# Side-chain edits in a minibinder against an AbrB/MazE/SpoVT family protein

The target was an AbrB/MazE/SpoVT family DNA-binding domain-containing protein from Priestia, possibly represented by a single domain. Its binding site was a largely hydrophobic surface of helices and loops toward the C-terminus.

Target sequence: MKSTGVVRKLDKEGRIVLPKPLRKLLELSIDDPIEILLDEKNIVLRKYSPIPACIITGEISDQNITFKNENIALSPKGLKVILKELKNMEIEI

Starting binder, 89 residues: GPENYPYRIEIEARGRRMTLAAATEKIMVATVQIVVYLLASRGIPPRRVELFINGEEVPLQPVLREAREILSEEDLRLVLRLARRLSRQ

The predicted pose of the binder on its target:
Amino acid sequence: MKSTGVVRKLDKEGRIVLPKPLRKLLELSIDDPIEILLDEKNIVLRKYSPIPACIITGEISDQNITFKNENIALSPKGLKVILKELKNMEIEI
Amino acid sequence: GPENYPYRIEIEARGRRMTLAAATEKIMVATVQIVVYLLASRGIPPRRVELFINGEEVPLQPVLREAREILSEEDLRLVLRLARRLSRQ
């Protein structure tokens, strides 16, 4: 766990501001859903993203395959575009 | 549509060419990684890879360096498994 050096107070409604540098580092935008978790005595916040978009087509689908290291996805449809072009070159995978 | 995408990839292998369009630099880089890896799985090195941004050709070497940072070897092996599965359908 890494300190950001930032301290913020809860307001009377229970709100707290996420610092802009942290939002930029974690690529958080307005209206992004945030998952709130409890870990012992800590509140853990993380970006909630059920399925990342396809790196080829930009589509979001429950058939997307996610990659371990990049939080990126590939749809079968996007890969089929590549396979079609290879087949047109007479190359079958 | 894809004809309006600012990124274009042209790859030549075995005397034939393919052209792919990409909406972003990240998509272009990942697409190059995938195509080259799939060709390598068949023992077919590309003879030429040409990249264009807004119609102007750009140097390949910076893209190849960045491509290693986008998809890992593990990721590319996963893509190959998927590609083989889709080819059987």
């Amino acid at each position: 766990m890494k300190s950001t050096g930032v301290v913020r107070k809860l307001d009377k409604e229970g709100r707290i501001v996420l610092p802009k540098p942290l939002r930029k580092l974690l690529e958080l935008s307005i209206d992004d859903p945030i998952e709130i978790l409890l870990d012992e005595k800590n509140i853990v916040l993380r970006k909630y993203s059920p399925i990342p978009a396809c790196i080829i087509t930009g589509e979001i689908s429950d058939q997307n395959i996610t990659f371990k290291n990049e939080n990126i996805a590939l749809s079968p449809k996007g890969l089929k575009v590549i396979l079609k072009e290879l087949k047109n070159m007479e190359i079958e995978i | 549509g894809p004809e309006n995408y600012p990124y274009r990839i042209e790859i030549e292998a075995r005397g034939r060419r393919m052209t792919l369009a990409a909406a972003t630099e990240k998509i272009m880089v990942a697409t190059v990684q995938i195509v080259v890896y799939l060709l390598a799985s068949r023992g077919i090195p590309p003879r030429r890879v040409e990249l264009f941004i807004n119609g102007e050709e750009v140097p390949l070497q910076p893209v190849l360096r960045e491509a290693r940072e986008i998809l890992s070897e593990e990721d590319l092996r996963l893509v190959l498994r998927l590609a083989r599965r889709l080819s059987r359908q």

The binder's first helix lay against target Ile55, Ile82, Leu86, Ile91 and Ile93, while its third helix covered a patch including target Phe67 and Leu79. All structures and binding effects described here were computed and would have to be confirmed by experiment. Each step edited the incumbent, the best design up to that point.

## Step 1: Leu38→Asp

Leu38→Asp yielded a far looser predicted binder. In the first helix, leucine had rested against target Leu86 and Ile93; with aspartate, the binder could not be placed reliably. Burying a charge among these hydrocarbon side chains was probably too costly.

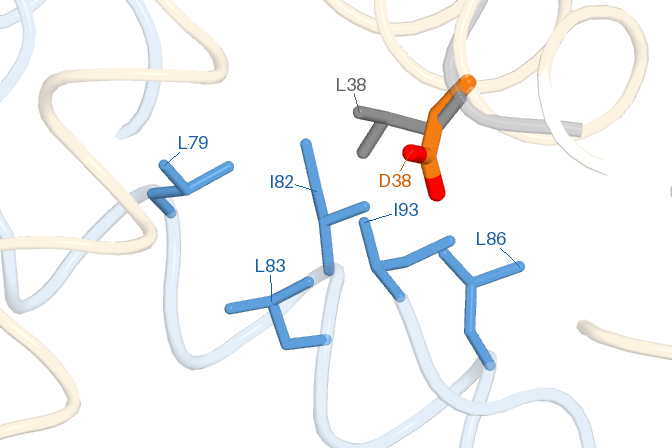
Leu38→Asp laid onto the earlier pose, with the old side chain gray, the new one orange, and target Leu79, Ile82, Leu83, Leu86 and Ile93 blue. These views use one predicted model apiece and draw its polar contacts as dashes; the text counts only contacts that most of the models share.

## Step 2: Ile44→Phe

Ile44→Phe against the incumbent was a tie in computed binding. Either loop residue met target Ile91, so the larger ring reached no new partner.

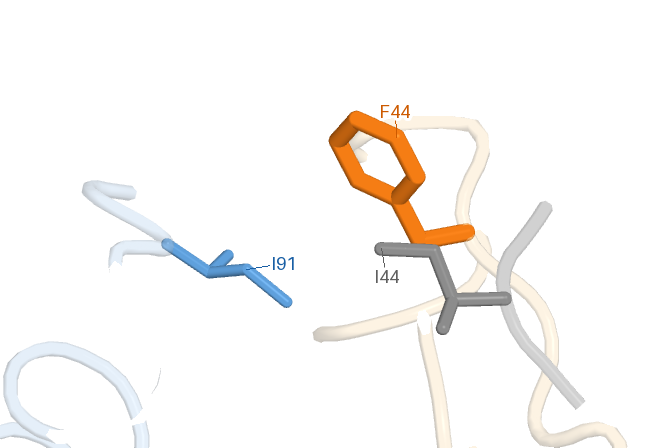
Ile44→Phe beside target Ile91.

## Step 3: Leu71→Phe

The Leu71→Phe form was predicted to perform on a par with the incumbent. This loop position kept target Phe67 and added Ile72, suggesting that leucine already supplied enough nonpolar surface.

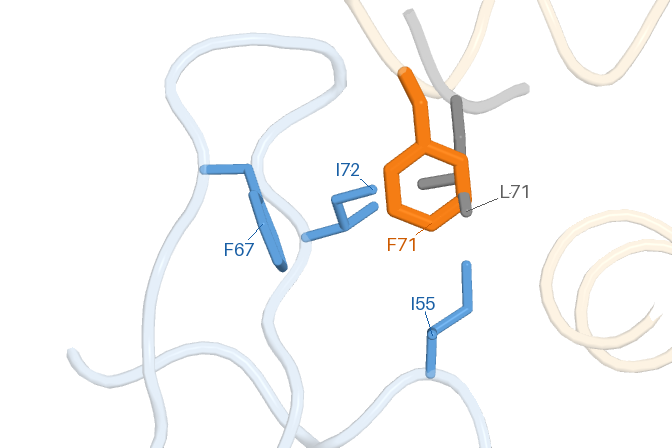
Leu71→Phe with target Ile55, Phe67 and Ile72.

## Step 4: Gln89→Glu

Gln89→Glu gave a binder modelled as equivalent to the incumbent, still the starting design. The terminal glutamine had grazed target Lys80, and glutamate made no lasting contact despite its complementary charge.

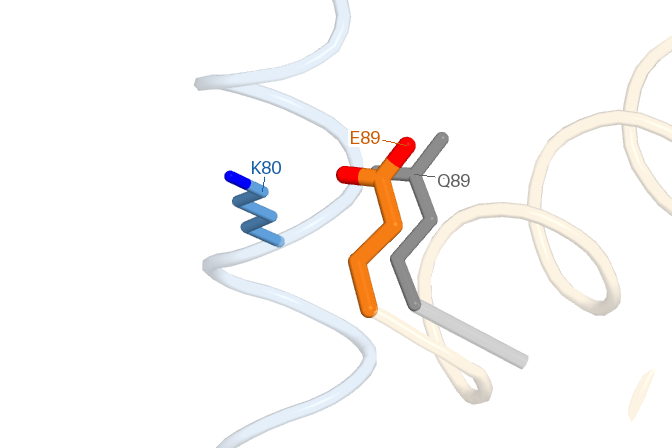
Gln89→Glu near target Lys80.

## Step 5: Tyr5→Trp

For Tyr5→Trp, the predicted advantage went to the variant by a wide margin, and it became the incumbent. Tyrosine, in the binder's N-terminal loop, had no stable partner, whereas tryptophan lay along target Ile55, Ile56, Thr57 and Gly58. The broad indole ring plausibly anchored one loop to the other.

Elsewhere, binder Pro2 reached target Thr57, binder Met18 met target Leu86, and binder Thr19 gained a backbone hydrogen bond to target Glu85. Some packing by the first and third helices was lost.

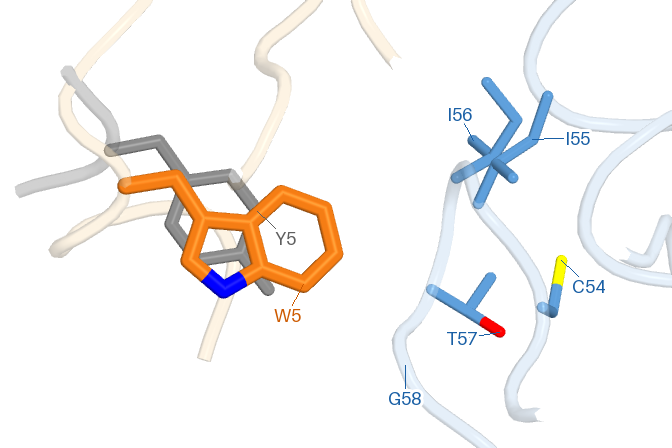
Tyr5→Trp with target Cys54 through Gly58, the old binder laid onto the new pose.

## Step 6: Arg17→Val

The Arg17→Val form performed about as well in prediction as the Trp5 incumbent. This second-strand position lost only a glancing contact with target Met89, which apparently mattered little.

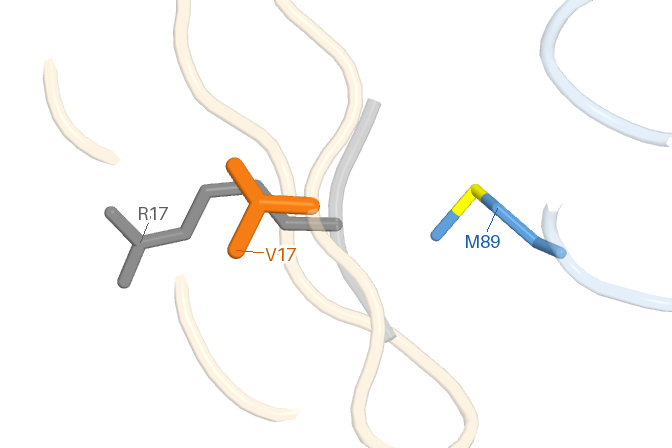
Arg17→Val near target Met89.

## Step 7: Gln89→Leu

Gln89→Leu yielded essentially the same expected affinity. Like glutamate, leucine gave up the faint contact with target Lys80, suggesting that the binder's last residue contributed little.

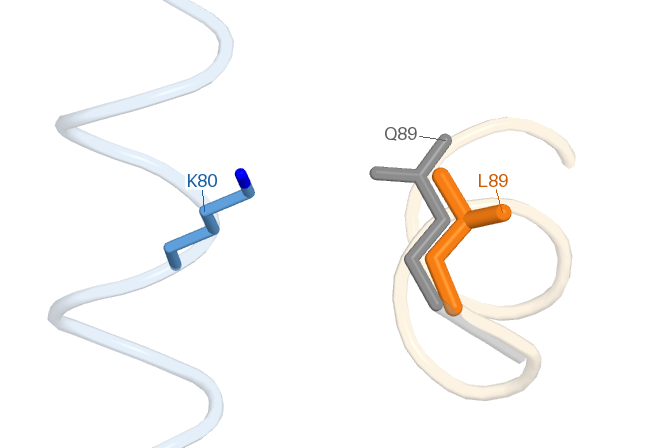
Gln89→Leu near target Lys80.

## Step 8: Pro2→Thr

Between Pro2→Thr and the incumbent, computed binding was even. Both loop residues leaned on target Thr57, so proline's rigid ring seemed dispensable.

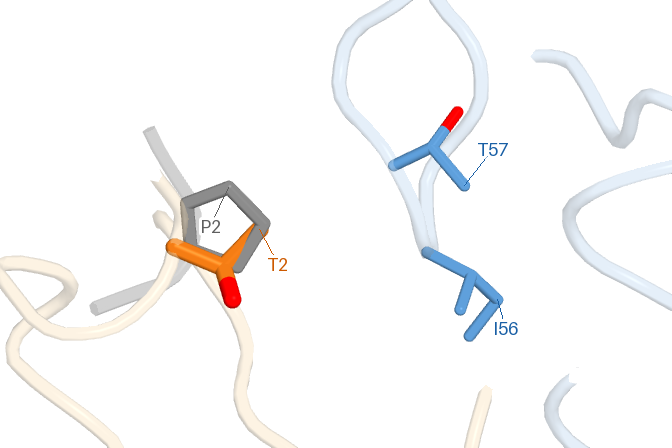
Pro2→Thr with target Ile56 and Thr57.

## Step 9: Ile70→Val

The Ile70→Val form was predicted to match the incumbent. This second-helix position traded a backbone hydrogen bond with target Asn69 for packing against Ile72, changes that may have offset each other.

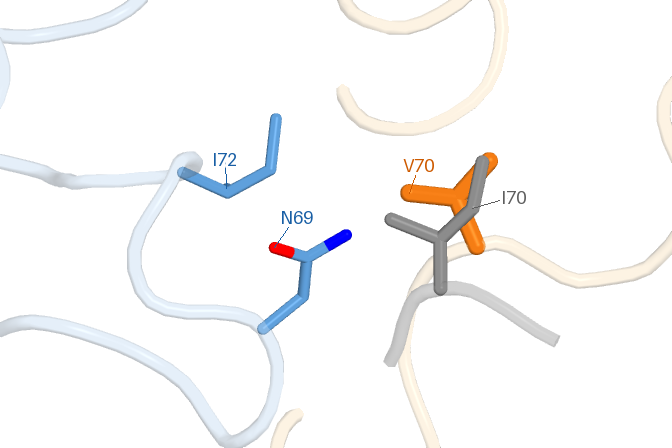
Ile70→Val with target Asn69 and Ile72.

## Step 10: Leu71→Lys

Leu71→Lys produced a much looser modelled binder. Lysine formed a salt bridge with target Glu70 but abandoned Phe67. Since leucine and phenylalanine had both served here, the likely requirement was nonpolar contact with that ring, which an ion pair did not replace.

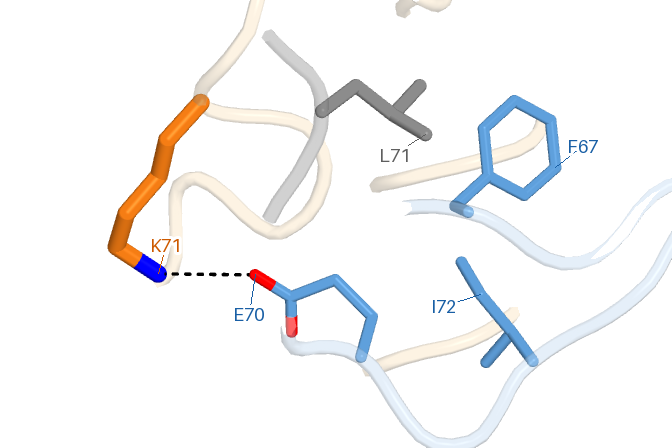
Leu71→Lys with target Phe67, Glu70 and Ile72.

## Step 11: Asp75→His

With Asp75→His, the advantage in predicted binding went to the incumbent. Both third-helix residues touched target Phe67, but only aspartate hydrogen-bonded to the backbone of target Lys68. A compact carboxylate may have suited that backbone better than an imidazole ring.

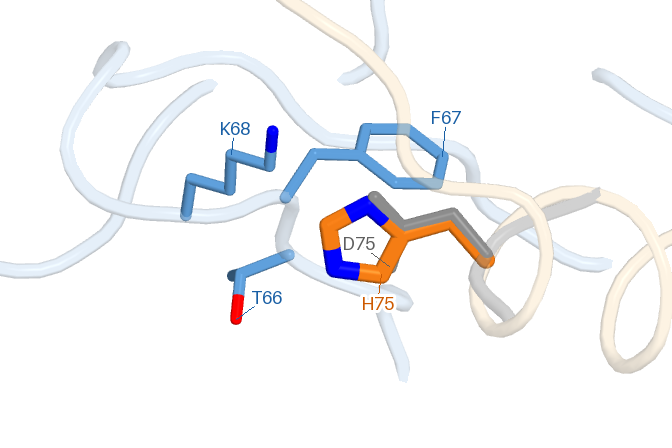
Asp75→His with target Thr66, Phe67 and Lys68, the old binder laid onto the new pose.

## Step 12: Leu80→Phe

The Leu80→Phe form was computed to bind on a par with the incumbent. From the third helix, the ring turned a marginal contact with target Ile93 into a fuller one, while binder Leu39 lost target Ile91, perhaps cancelling any benefit.

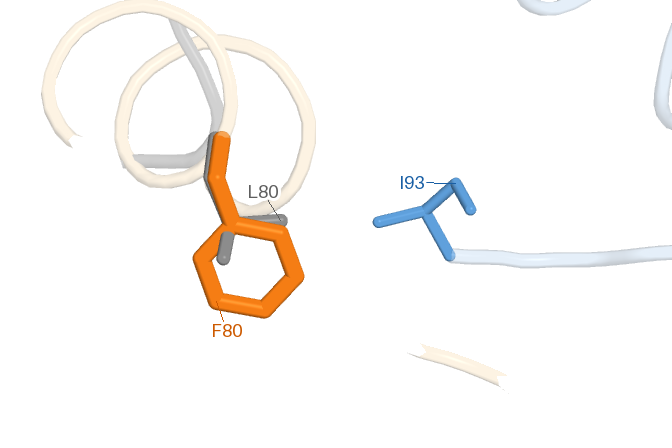
Leu80→Phe beside target Ile93.

## Step 13: Ile44→Tyr

Ile44→Tyr yielded a binder predicted to equal the incumbent. Tyrosine sat against target Ile91, as isoleucine and phenylalanine had, so this loop position appeared to accept varied bulky side chains.

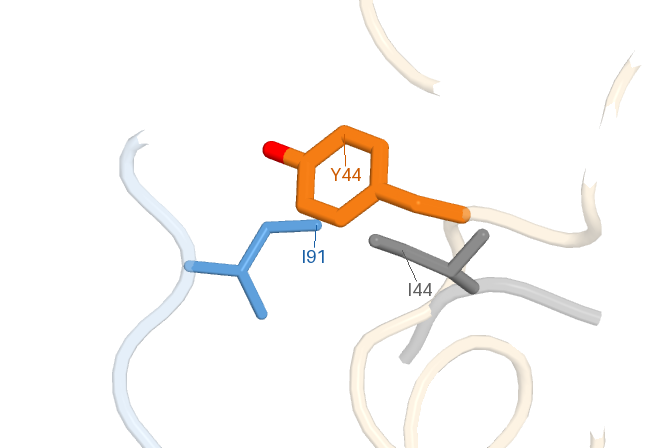
Ile44→Tyr beside target Ile91.

## Step 14: Thr19→Arg

Thr19→Arg versus the incumbent ended level in modelled binding. The second strand lost its backbone hydrogen bond to target Glu85, which arginine merely brushed. That bond also vanished in several other ties and was probably minor.

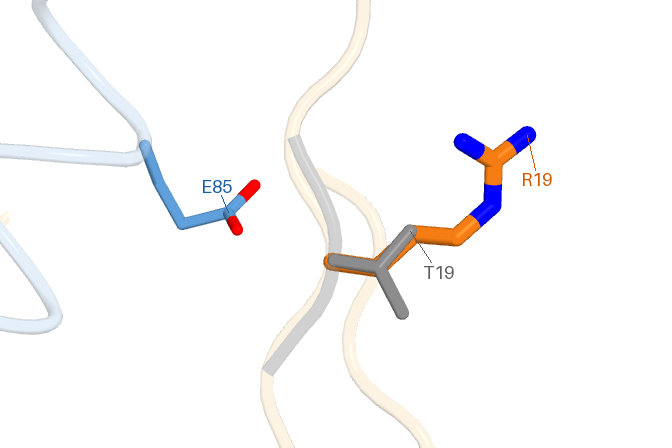
Thr19→Arg near target Glu85.

## Step 15: Ala21→Leu

The Ala21→Leu form was expected to perform much like the incumbent. Either second-strand residue only skimmed target Ile55, so the added bulk brought no real packing.

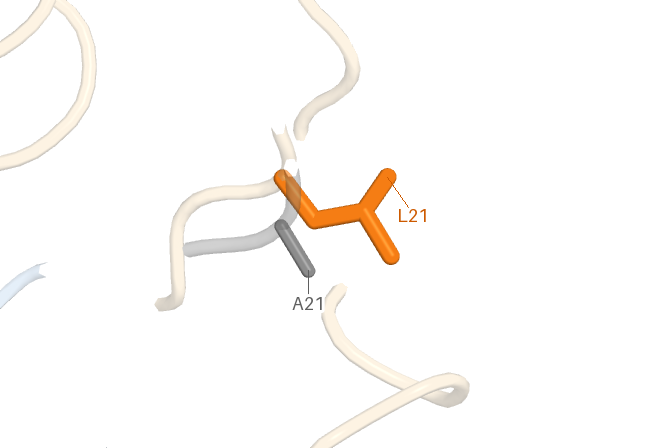
Ala21→Leu, the old binder laid onto the new pose, with no target residue close enough to draw.

## Step 16: Leu60→Val

Leu60→Val gave a binder of comparable predicted strength. Neither side chain engaged the target steadily from this second-helix position. The hydrogen bond from binder Asp75 to target Lys68 disappeared, as in steps 13 and 15, so its loss alone could not explain step 11.

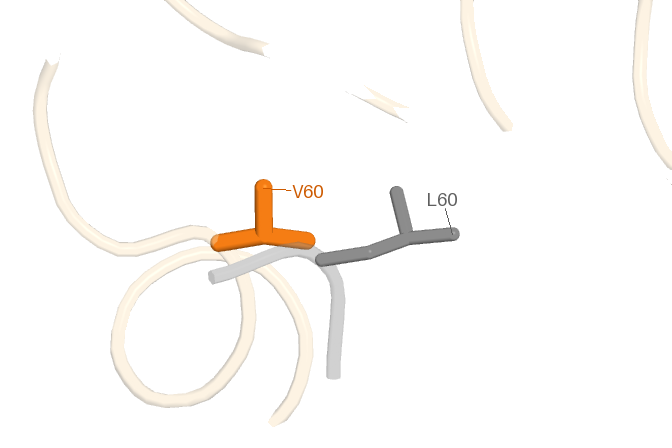
Leu60→Val, the old binder laid onto the new pose, with no target residue in drawing range.

## Step 17: Ile34→Phe

For Ile34→Phe, the computed advantage lay with the incumbent. Isoleucine, in the first helix, had lightly touched target Ile55, Leu74 and Ile82; phenylalanine pressed against all three and Ile56. The added contacts did not explain the decline, although the ring may have crowded the interface.

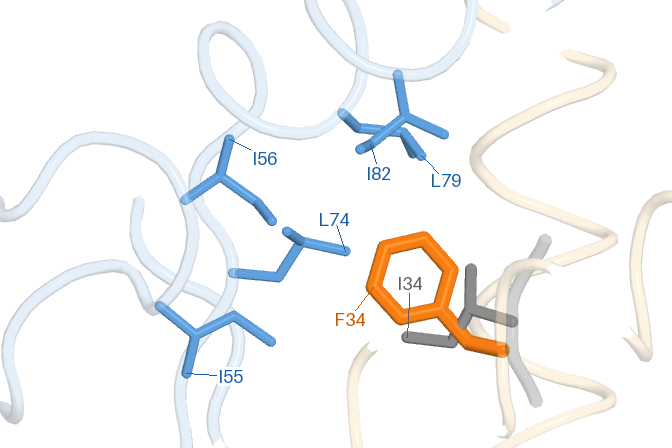
Ile34→Phe among target Ile55, Ile56, Leu74, Leu79 and Ile82.

## Step 18: Ile27→His

Ile27→His yielded a tighter predicted binder, which became the incumbent. Both first-helix residues rested on target Ile55. Meanwhile, binder Ile70 gained target Ile72, and binder Leu86 lost target Pro76. A flat, more polar ring may have fitted better, but the contacts offered no clear cause.

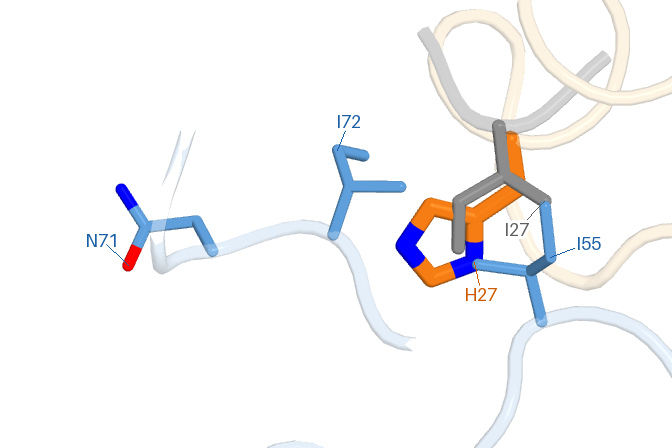
Ile27→His with target Ile55, Asn71 and Ile72.

## The resulting design: Tyr5→Trp/Ile27→His

The best design overall carried Tyr5→Trp/Ile27→His. It was predicted to bind far better than the start, and its interface was modelled with confidence.

Final sequence: GPENWPYRIEIEARGRRMTLAAATEKHMVATVQIVVYLLASRGIPPRRVELFINGEEVPLQPVLREAREILSEEDLRLVLRLARRLSRQ

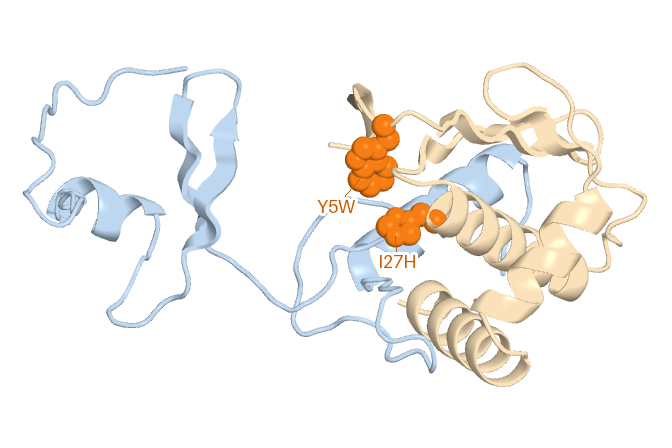
The final complex, with the target pale blue, the binder pale orange, and the Tyr5→Trp/Ile27→His side chains as orange spheres.

Against this target, the predictions favored a broad, mostly hydrophobic interface. They preferred tryptophan at binder position 5, spanning target Ile55 to Gly58, and histidine at 27, beside target Ile55. They also favored keeping leucine at 38 against target Leu86, leucine or phenylalanine at 71 against target Phe67, and aspartate over histidine at 75. Binder Leu39, Val79 and Leu86 supplied further nonpolar contacts but were never varied.

The edits to avoid were those that put a charge in place of hydrophobic packing, as aspartate did at binder position 38 and lysine at 71, and the bulkier phenylalanine at 34. Binder positions 2, 17, 19, 21, 44, 60, 70, 80 and 89 tolerated the replacements tried, with no predicted gain.